Researcher: A methionine sits amid the aromatic and basic side chains of this site on mug51, a Schizosaccharomyces pombe protein annotated as a serine/threonine kinase.

The target sequence is: MPALLKINKKKNGQTKIDRLFSKRRKTSLAIEKNHSKASMCTGQSPLNIISYNVPPLIVLRNKTIRNSIEVLVEEMFRDIQMRQQTNVLVAQCPRMIVETQLIGLFQSNYTSVAEELEQSIRTGDIRRLYLNRSDKFCGESCLILRPEFDKLFTYYLCKFKDQEHIYTLIFKLHKLLIENPLPSYTSEELKFNWEERRLLISMGFLILAGTDSYGISLPNLGIFTHILRNSRNDLSNYLKKRPYREVIESSLYNRNVSVACKKKNEAFFGWKFRLCDAIGAGLVDSFMTTCGRAFRLTKKGLEMKF

The starting nanobody is: EVQLVESGGGLVQPGGSLTLSCAASGFTFSYYMLAWYRQAPGKKRELVAGITYGGDTVYADSVKGRFTISRDNAKNSVYLQMNSLRAEDTAVYYCATDSGFSSSWYEGYFDYWGQGTLVTVSS

The predicted pose of the binder on its target:
């Protein structure tokens, strides 16, 4: 039996019943149902060049979480570069993933991945970064590998090389984070005075998560969140206009997203990466049909303002 | 060469309105976040309003509800609509941008600044 058979739950929200017919497999946990319209796909699509850029899950399962993230980042940014060669956003974007992409990729298997991930954070191989802006991604976390993390600090050290007090502050922070990697820090563990911590918060390196709990961030996360926000808006707006707010995955691969967003030259990650994020953020449910995997906009996805 | 040129400053009575403009050149405008800062005599320069390349806005608490920042990517321009002006709004107003796609409004990230335009609010 299919191990990942998530029956789509229900239908046209409005109907008095939906009742109930052949659907049955639509319980509160499934929220799936007999969707003959979705199962009547042509099954044939143009050559799907983009599908070559998304690593299959089976390849990722044979790697440590650190190496899986490395492959995902490489493929995700290769895919966007192939489609957006002249787009400055790609060149300036920090090379990382949002944690919702891992949640959506591994789904029910995420619990064991999460345990390995936390261990890798404590070794310093992976760093969890938090978005702390008036951005709609407030509370989201991203994952960055140590080499890219160090590269970004080197950039800021170079940028402030002629401002000794700022340079020293950034240098001390980087050294501390490398020598004592923790998921979060108290003021005692950071060993900065209040004025220094306020400055690091204002510069975007620290986020105050509680009375004496600090998370780590970076000042240049804005472009990454911009790409992700546009991805979520585009998908939500597209699905709102579809029958039953559903779509077959293959139908998405040929869609031109730039027109729908009214933003020319905008960068978008490949559809499989976008769908992993949407699943992990709870914006869509996935389910299988006779024509392949399909997606339905959730209540959260319908109501989210991006 | 990156240039930012402010205009629209002047003398206005308390309660009046003024629109500041900043014309940008020498870069791909739509990829940059833009901000208005101001500096009153003897005071530190402070953020007034900012707008990201995605259109999200921030405002200083002292101007929230009175000032509106906007951008027109087709005209490579950013605007600050200032309503209900007060004497404490008197300052030189600066347009600034950051070439690094920062998600922080820390003044030190803004590499390019205009020359400033003076706004005086007095009766």
């Amino acid at each position: 039996m299919p191990a990942l058979l998530k029956i789509n739950k229900k239908k046209n929200g409005q109907t008095k019943i939906d009742r109930l017919f052949s659907k049955r497999r639509k319980t509160s946990l499934a929220i799936e149902k007999n969707h003959s319209k979705a199962s009547m796909c042509t099954g044939q699509s143009p050559l799907n060049i983009i599908s070559y850029n998304v690593p299959p899950l089976i390849v990722l399962r044979n790697k440590t979480i650190r190496n899986s993230i490395e492959v995902l980042v490489e493929e995700m940014f290769r895919d966007i570069q192939m489609r957006q060669q002249t787009n400055v956003l790609v060149a300036q974007c920090p090379r990382m993933i949002v944690e919702t992409q891992l949640i959506g990729l591994f789904q029910s298997n995420y619990t064991s991945v999460a345990e390995e991930l936390e261990q890798s954070i404590r070794t310093g191989d992976i760093r969890r970064l938090y978005l702390n802006r008036s951005d709609k991604f407030c509370g989201e976390s991203c994952l960055i590998l140590r080499p890219e993390f160090d590269k970004l600090f080197t950039y800021y050290l170079c940028k402030f090389k002629d401002q000794e007090h700022i340079y020293t502050l950034i240098f001390k922070l980087h050294k501390l984070l490398i020598e004592n990697p923790l998921p979060s820090y108290t003021s005692e563990e950071l060993k900065f005075n209040w004025e220094e911590r306020r400055l690091l918060i204002s510069m975007g390196f620290l986020i105050l998560a509680g009375t004496d709990s600090y998370g780590i961030s970076l000042p240049n996360l804005g472009i990454f969140t911009h790409i992700l926000r546009n991805s979520r808006n585009d998908l939500s707006n597209y699905l709102k206009k579809r029958p039953y707010r559903e779509v077959i995955e293959s139908s998405l691969y040929n869609r031109n997203v730039s027109v729908a967003c009214k933003k020319k030259n905008e960068a978008f990650f490949g559809w499989k990466f976008r769908l992993c994020d949407a699943i992990g953020a709870g914006l869509v449910d996935s389910f299988m049909t006779t024509c392949g995997r399909a997606f339905r906009l959730t209540k959260k996805g319908l109501e989210m303002k991006f | 060469e990156v240039q930012l040129v402010e205009s629209g400053g002047g003398l206005v009575q308390p309660g009046g309105s003024l629109t500041l403009s900043c014309a940008a050149s020498g870069f791909t405008f739509s990829y940059y976040m833009l901000a208005w800062y101001r500096q009153a005599p003897g005071k530190k320069r402070e953020l007034v309003a900012g707008i990201t390349y995605g259109g999200d806005t921030v405002y200083a608490d002292s101007v929230k509800g009175r000032f509106t920042i906007s951008r027109d990517n087709a005209k490579n321009s950013v605007y600050l609509q200032m309503n209900s002006l007060r004497a404490e709004d008197t300052a030189v107003y600066y347009c600034a941008t950051d070439s690094g796609f920062s998600s922080s409004w820390y003044e030190g990230y803004f590499d390019y600044w205009g020359q400033g335009t003076l706004v005086t609010v007095s009766s």

How do they meet?

Modeller: All structures and binding effects here are computed, not measured. That methionine, target Met203, lies against Tyr106 and Tyr109 of the binder's CDR3 loop. Binder Phe101 covers target Val88, Leu89 and Ile223, while binder Tyr53, Ser103 and Ser104 hydrogen-bond to the target backbone.

Researcher: What does the binder edit p.Ser30Arg do in CDR1?

Modeller: Computed binding stays about level. Serine has no stable partner, whereas arginine rests on target Lys264 and hydrogen-bonds to its backbone. Contacts gained in CDR2 and lost in CDR3 may cancel out.

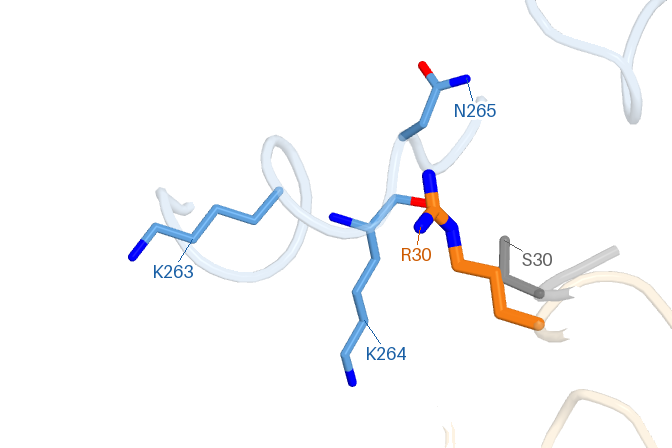
Binder p.Ser30Arg is shown near target Lys264 and Asn265, with the old side chain gray, the new one orange and target residues blue. Only one of the repeated predictions is pictured each time, with dashes for its possible hydrogen bonds; the text follows the consensus of the predictions, so the two can differ.

Researcher: And p.Ser30Arg with p.Thr52Arg and p.Gly54Glu in CDR2?

Modeller: Again, computed binding hardly moves. Binder Arg30 pairs with target Glu266, and Glu54 turns glycine's faint contact with target Arg229 into a salt bridge. Binder Arg52 only grazes target Gly222. The charge pairs may merely repay the cost of shedding water.

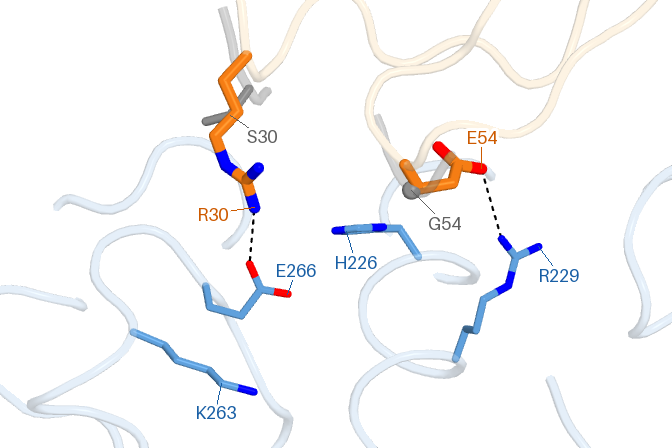
Binder p.Gly54Glu and p.Ser30Arg appear with target His226, Arg229 and Glu266.

Researcher: What about p.Ser103Asp and p.Ser104His in CDR3?

Modeller: Computed binding probably goes down. Binder Asp103 gains a salt bridge to target Arg133, and binder His104 lies against target Met203, Gly204 and Pro219. However, the serines' side-chain hydrogen bonds to the backbone of target Pro219 and Ser202 disappear, which may cost more.

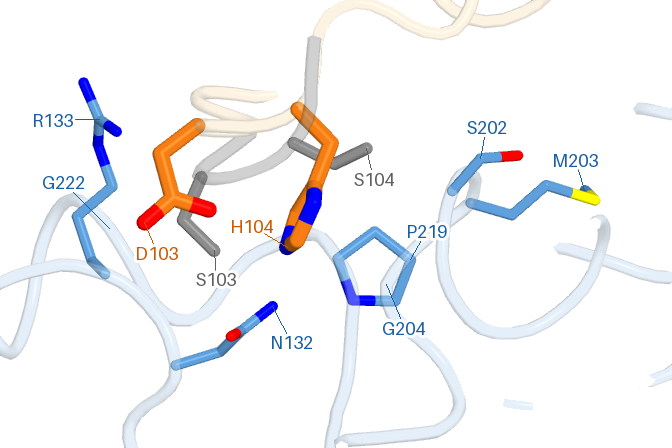
Binder p.Ser103Asp and p.Ser104His appear with target Arg133, Ser202, Met203 and Pro219.

Researcher: How does p.Tyr106Met fare, further along that loop?

Modeller: Computed binding goes down sharply. The tyrosine sits against target Phe160, Leu199 and Met203, a hydrophobic patch that plausibly suits a broad ring better than a flexible chain. The variant cannot be placed reliably, so its contacts are unknown.

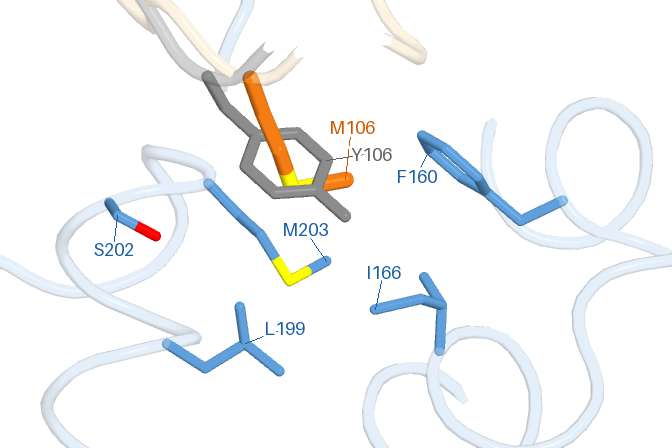
Binder p.Tyr106Met is drawn with target Phe160, Leu199 and Met203.

Researcher: What happens with p.Thr52Asn in CDR2?

Modeller: Computed binding goes up, making this the best design so far. Neither threonine nor asparagine holds a lasting contact with the target, so the contacts do not explain the gain. An effect on loop shape is one possibility.

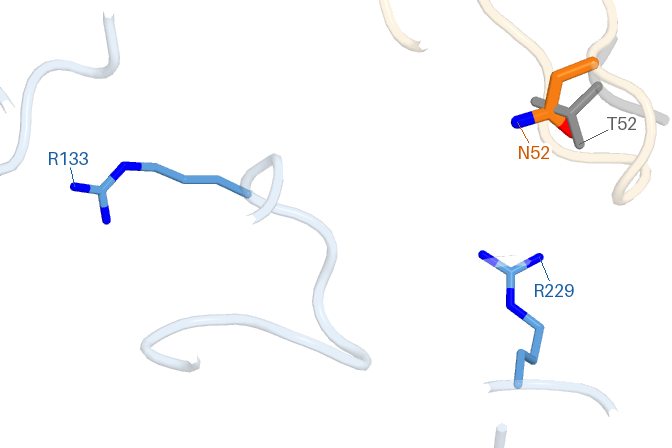
Binder p.Thr52Asn is shown with target Arg133 and Arg229.

Researcher: With Asn52 carried forward, what does p.Ser104Thr do?

Modeller: It nudges computed binding up, and the edit is kept. Threonine preserves the hydrogen bond to the backbone of target Ser202 and adds packing against Met203. Its extra methyl group probably supplies a little hydrophobic contact while the hydroxyl keeps its role.

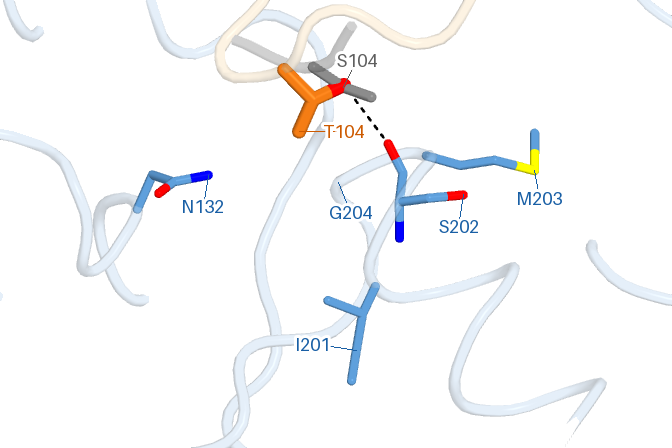
Binder p.Ser104Thr appears beside target Ser202, Met203 and Gly204.

Researcher: What comes of p.Ser30Arg with p.Tyr112Leu, at the end of CDR3?

Modeller: Computed binding is essentially unchanged from the best design so far. Binder Arg30 forms a salt bridge with target Glu266, where serine only brushed Asn265. Binder position 112 has no persistent contact either way, but binder Tyr109 loses target Tyr156 and binder Asp111 loses target Lys159, perhaps offsetting the new bridge.

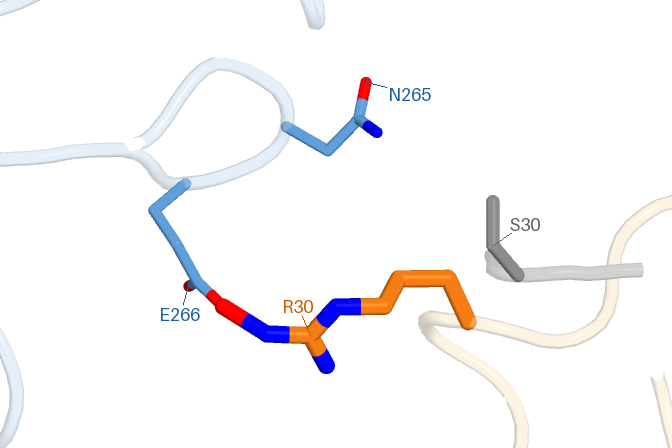
Binder p.Ser30Arg is drawn with target Asn265 and Glu266.

Researcher: And the framework edit p.Ala60Met, together with p.Ser103Asp and p.Thr104His?

Modeller: This round sends computed binding down. Binder residue 60 makes no regular contact before or after. Binder Asp103 pairs with target Arg133 and binder His104 lies on target Met203, but the hydroxyl bonds to the target backbone are gone, and binder Phe101 leaves target Leu89. Those losses may be responsible, though no single edit can be blamed.

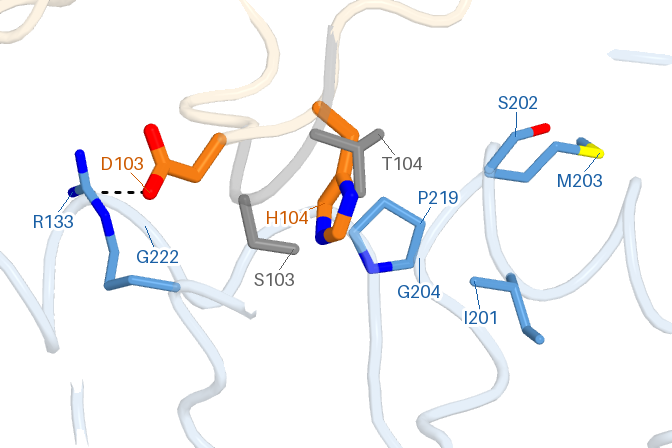
Binder p.Ser103Asp and p.Thr104His appear with target Arg133, Ser202, Met203 and Pro219.

Researcher: What about p.Ser30Arg and p.Tyr112Leu joined by p.Ser99Leu in CDR3?

Modeller: Computed binding holds roughly steady. Binder Arg30 only skims target Asn265, as serine did. Binder Leu99 gives up serine's faint touch on target Gln92, and neither new leucine settles against the target.

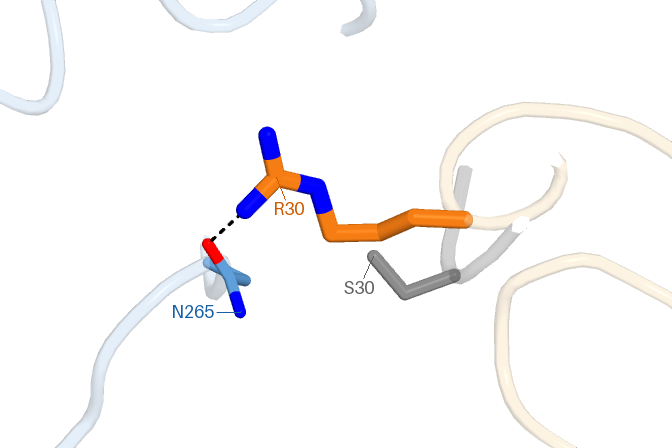
Binder p.Ser30Arg is shown beside target Asn265.

Researcher: Suppose p.Thr28Glu in CDR1 accompanies p.Ser103Asp and p.Thr104His?

Modeller: Computed binding goes down. Binder Glu28 reaches target Val88, which threonine did not, while binder Asp103 and His104 hydrogen-bond to target His226 and Asn132, respectively. The bonds to the backbone of target Pro219 and Ser202 vanish, suggesting that the new partners are poor substitutes in this design.

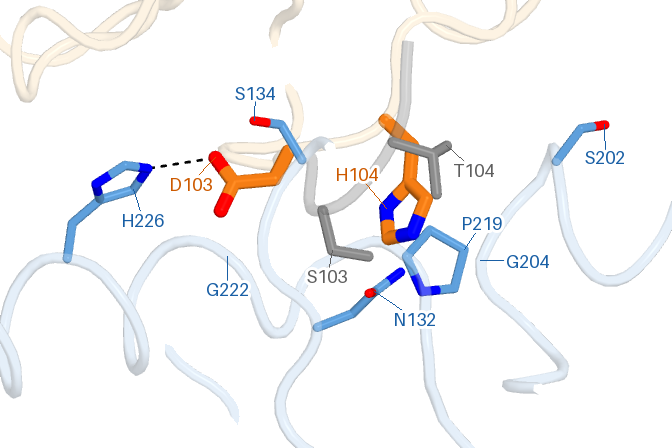
Binder p.Ser103Asp and p.Thr104His are drawn with target Asn132, Ser202, Pro219 and His226.

Researcher: How do p.Ser30Arg and p.Ser99Leu fare as a pair?

Modeller: Together they take computed binding up, and both join the best design so far. Binder Arg30 now hydrogen-bonds to the backbone of target Lys264, lies along Asn265 and forms a salt bridge with Glu266. Binder Asp56 also pairs with target Arg133, while binder Leu99 has no stable partner. Arginine's reach and charge suit this loop, but it was neutral alone in the starting design, so the credit stays with the pair. The same pair with p.Tyr112Leu gave no gain, hinting that binder Tyr112 matters indirectly.

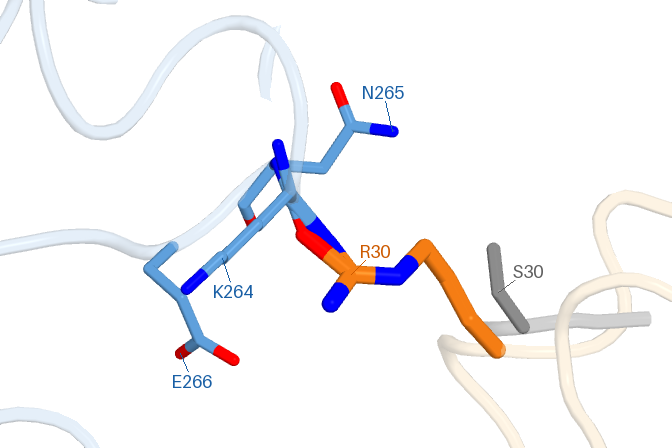
Binder p.Ser30Arg appears with target Lys264, Asn265 and Glu266.

Researcher: On that background, what do p.Ser103Asp and p.Thr104His do?

Modeller: They leave computed binding about where it is. Binder Asp103 forms a salt bridge with target Arg133 as binder Asp56 loses its own. Binder His104 lacks threonine's bond to target Ser202, but the new side chains hydrogen-bond to the backbone of target Gly222 and Pro219. That may be why the pair is tolerated here.

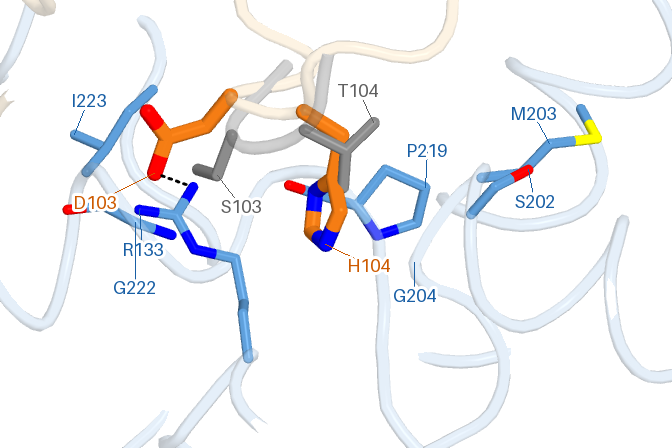
Binder p.Ser103Asp and p.Thr104His are shown with target Arg133, Met203, Pro219 and Gly222.

Researcher: What about p.Ala60Met with p.Tyr112Leu?

Modeller: There is no real shift in computed binding. Neither position engages the target consistently, before or after. Binder Asp56 loses its bridge to target Arg133 and binder Thr104 its packing on target Met203, without evident cost. Any role for binder Tyr112 therefore seems to depend on context.

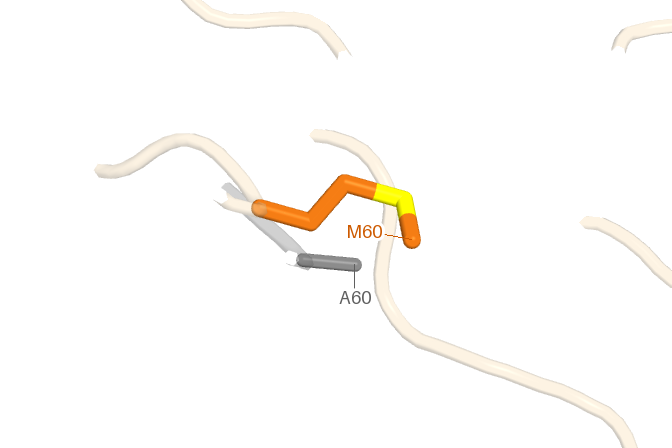
Binder p.Ala60Met is shown with no target residue near enough to draw.

Researcher: And p.Thr28Glu with p.Thr104His?

Modeller: Computed binding comes out much the same. Binder Glu28 just brushes target Val88. Binder His104 retains the bond to the backbone of target Ser202 and adds one to Asp135. Meanwhile, binder Ser103 loses its main-chain bond with target Pro219 and binder Tyr106 slips off target Phe160, so gains and losses may balance.

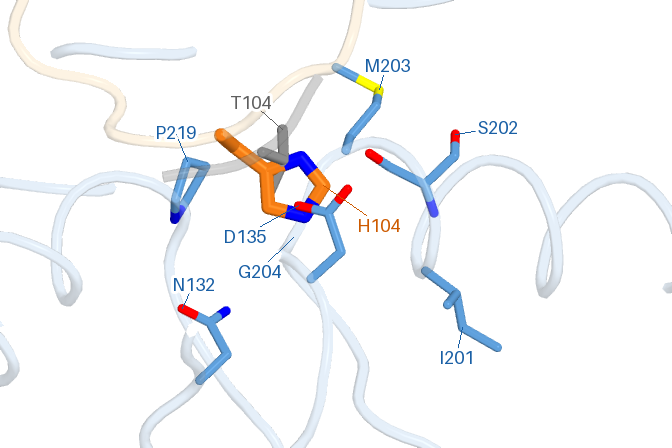
Binder p.Thr104His is drawn with target Asp135, Ser202 and Met203.

Researcher: Which design is best overall?

Modeller: The one carrying p.Ser30Arg, p.Thr52Asn, p.Ser99Leu and p.Ser104Thr. Its computed binding is far above that of the starting nanobody, with moderate confidence in the predicted interface.

Its sequence is: EVQLVESGGGLVQPGGSLTLSCAASGFTFRYYMLAWYRQAPGKKRELVAGINYGGDTVYADSVKGRFTISRDNAKNSVYLQMNSLRAEDTAVYYCATDLGFSSTWYEGYFDYWGQGTLVTVSS

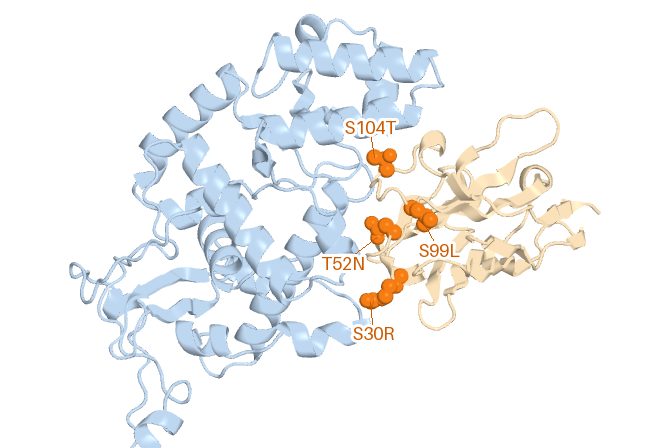
The whole final complex shows the target in pale blue and the binder in pale orange, with side chains that differ from the start as orange spheres.

Researcher: What does this target want from a binder?

Modeller: The predictions favor aromatic rings on its hydrophobic patches: binder Tyr106 and Tyr109 around target Phe160 and Met203, binder Tyr31 and Phe101 over target Val88 and Leu89, and binder Tyr53 against target Ile223 and His226. Of these, only Tyr106 is probed by an edit.

They also favor small hydroxyl side chains that bond to the target backbone, with serine at binder position 103 and threonine slightly preferred at 104. Complementary charges complete the interface: binder Asp56 with target Arg133 and Arg229, binder Asp111 with target Lys159, and binder Arg30, accompanied by Leu99, with target Glu266. Asparagine is preferred at binder position 52, for reasons the contacts leave open.

The predictions argue against methionine at binder position 106, and against combining Asp103 with His104, which is neutral at best. An added salt bridge does not reliably raise computed binding, so weigh it against any backbone hydrogen bonds and packing it displaces.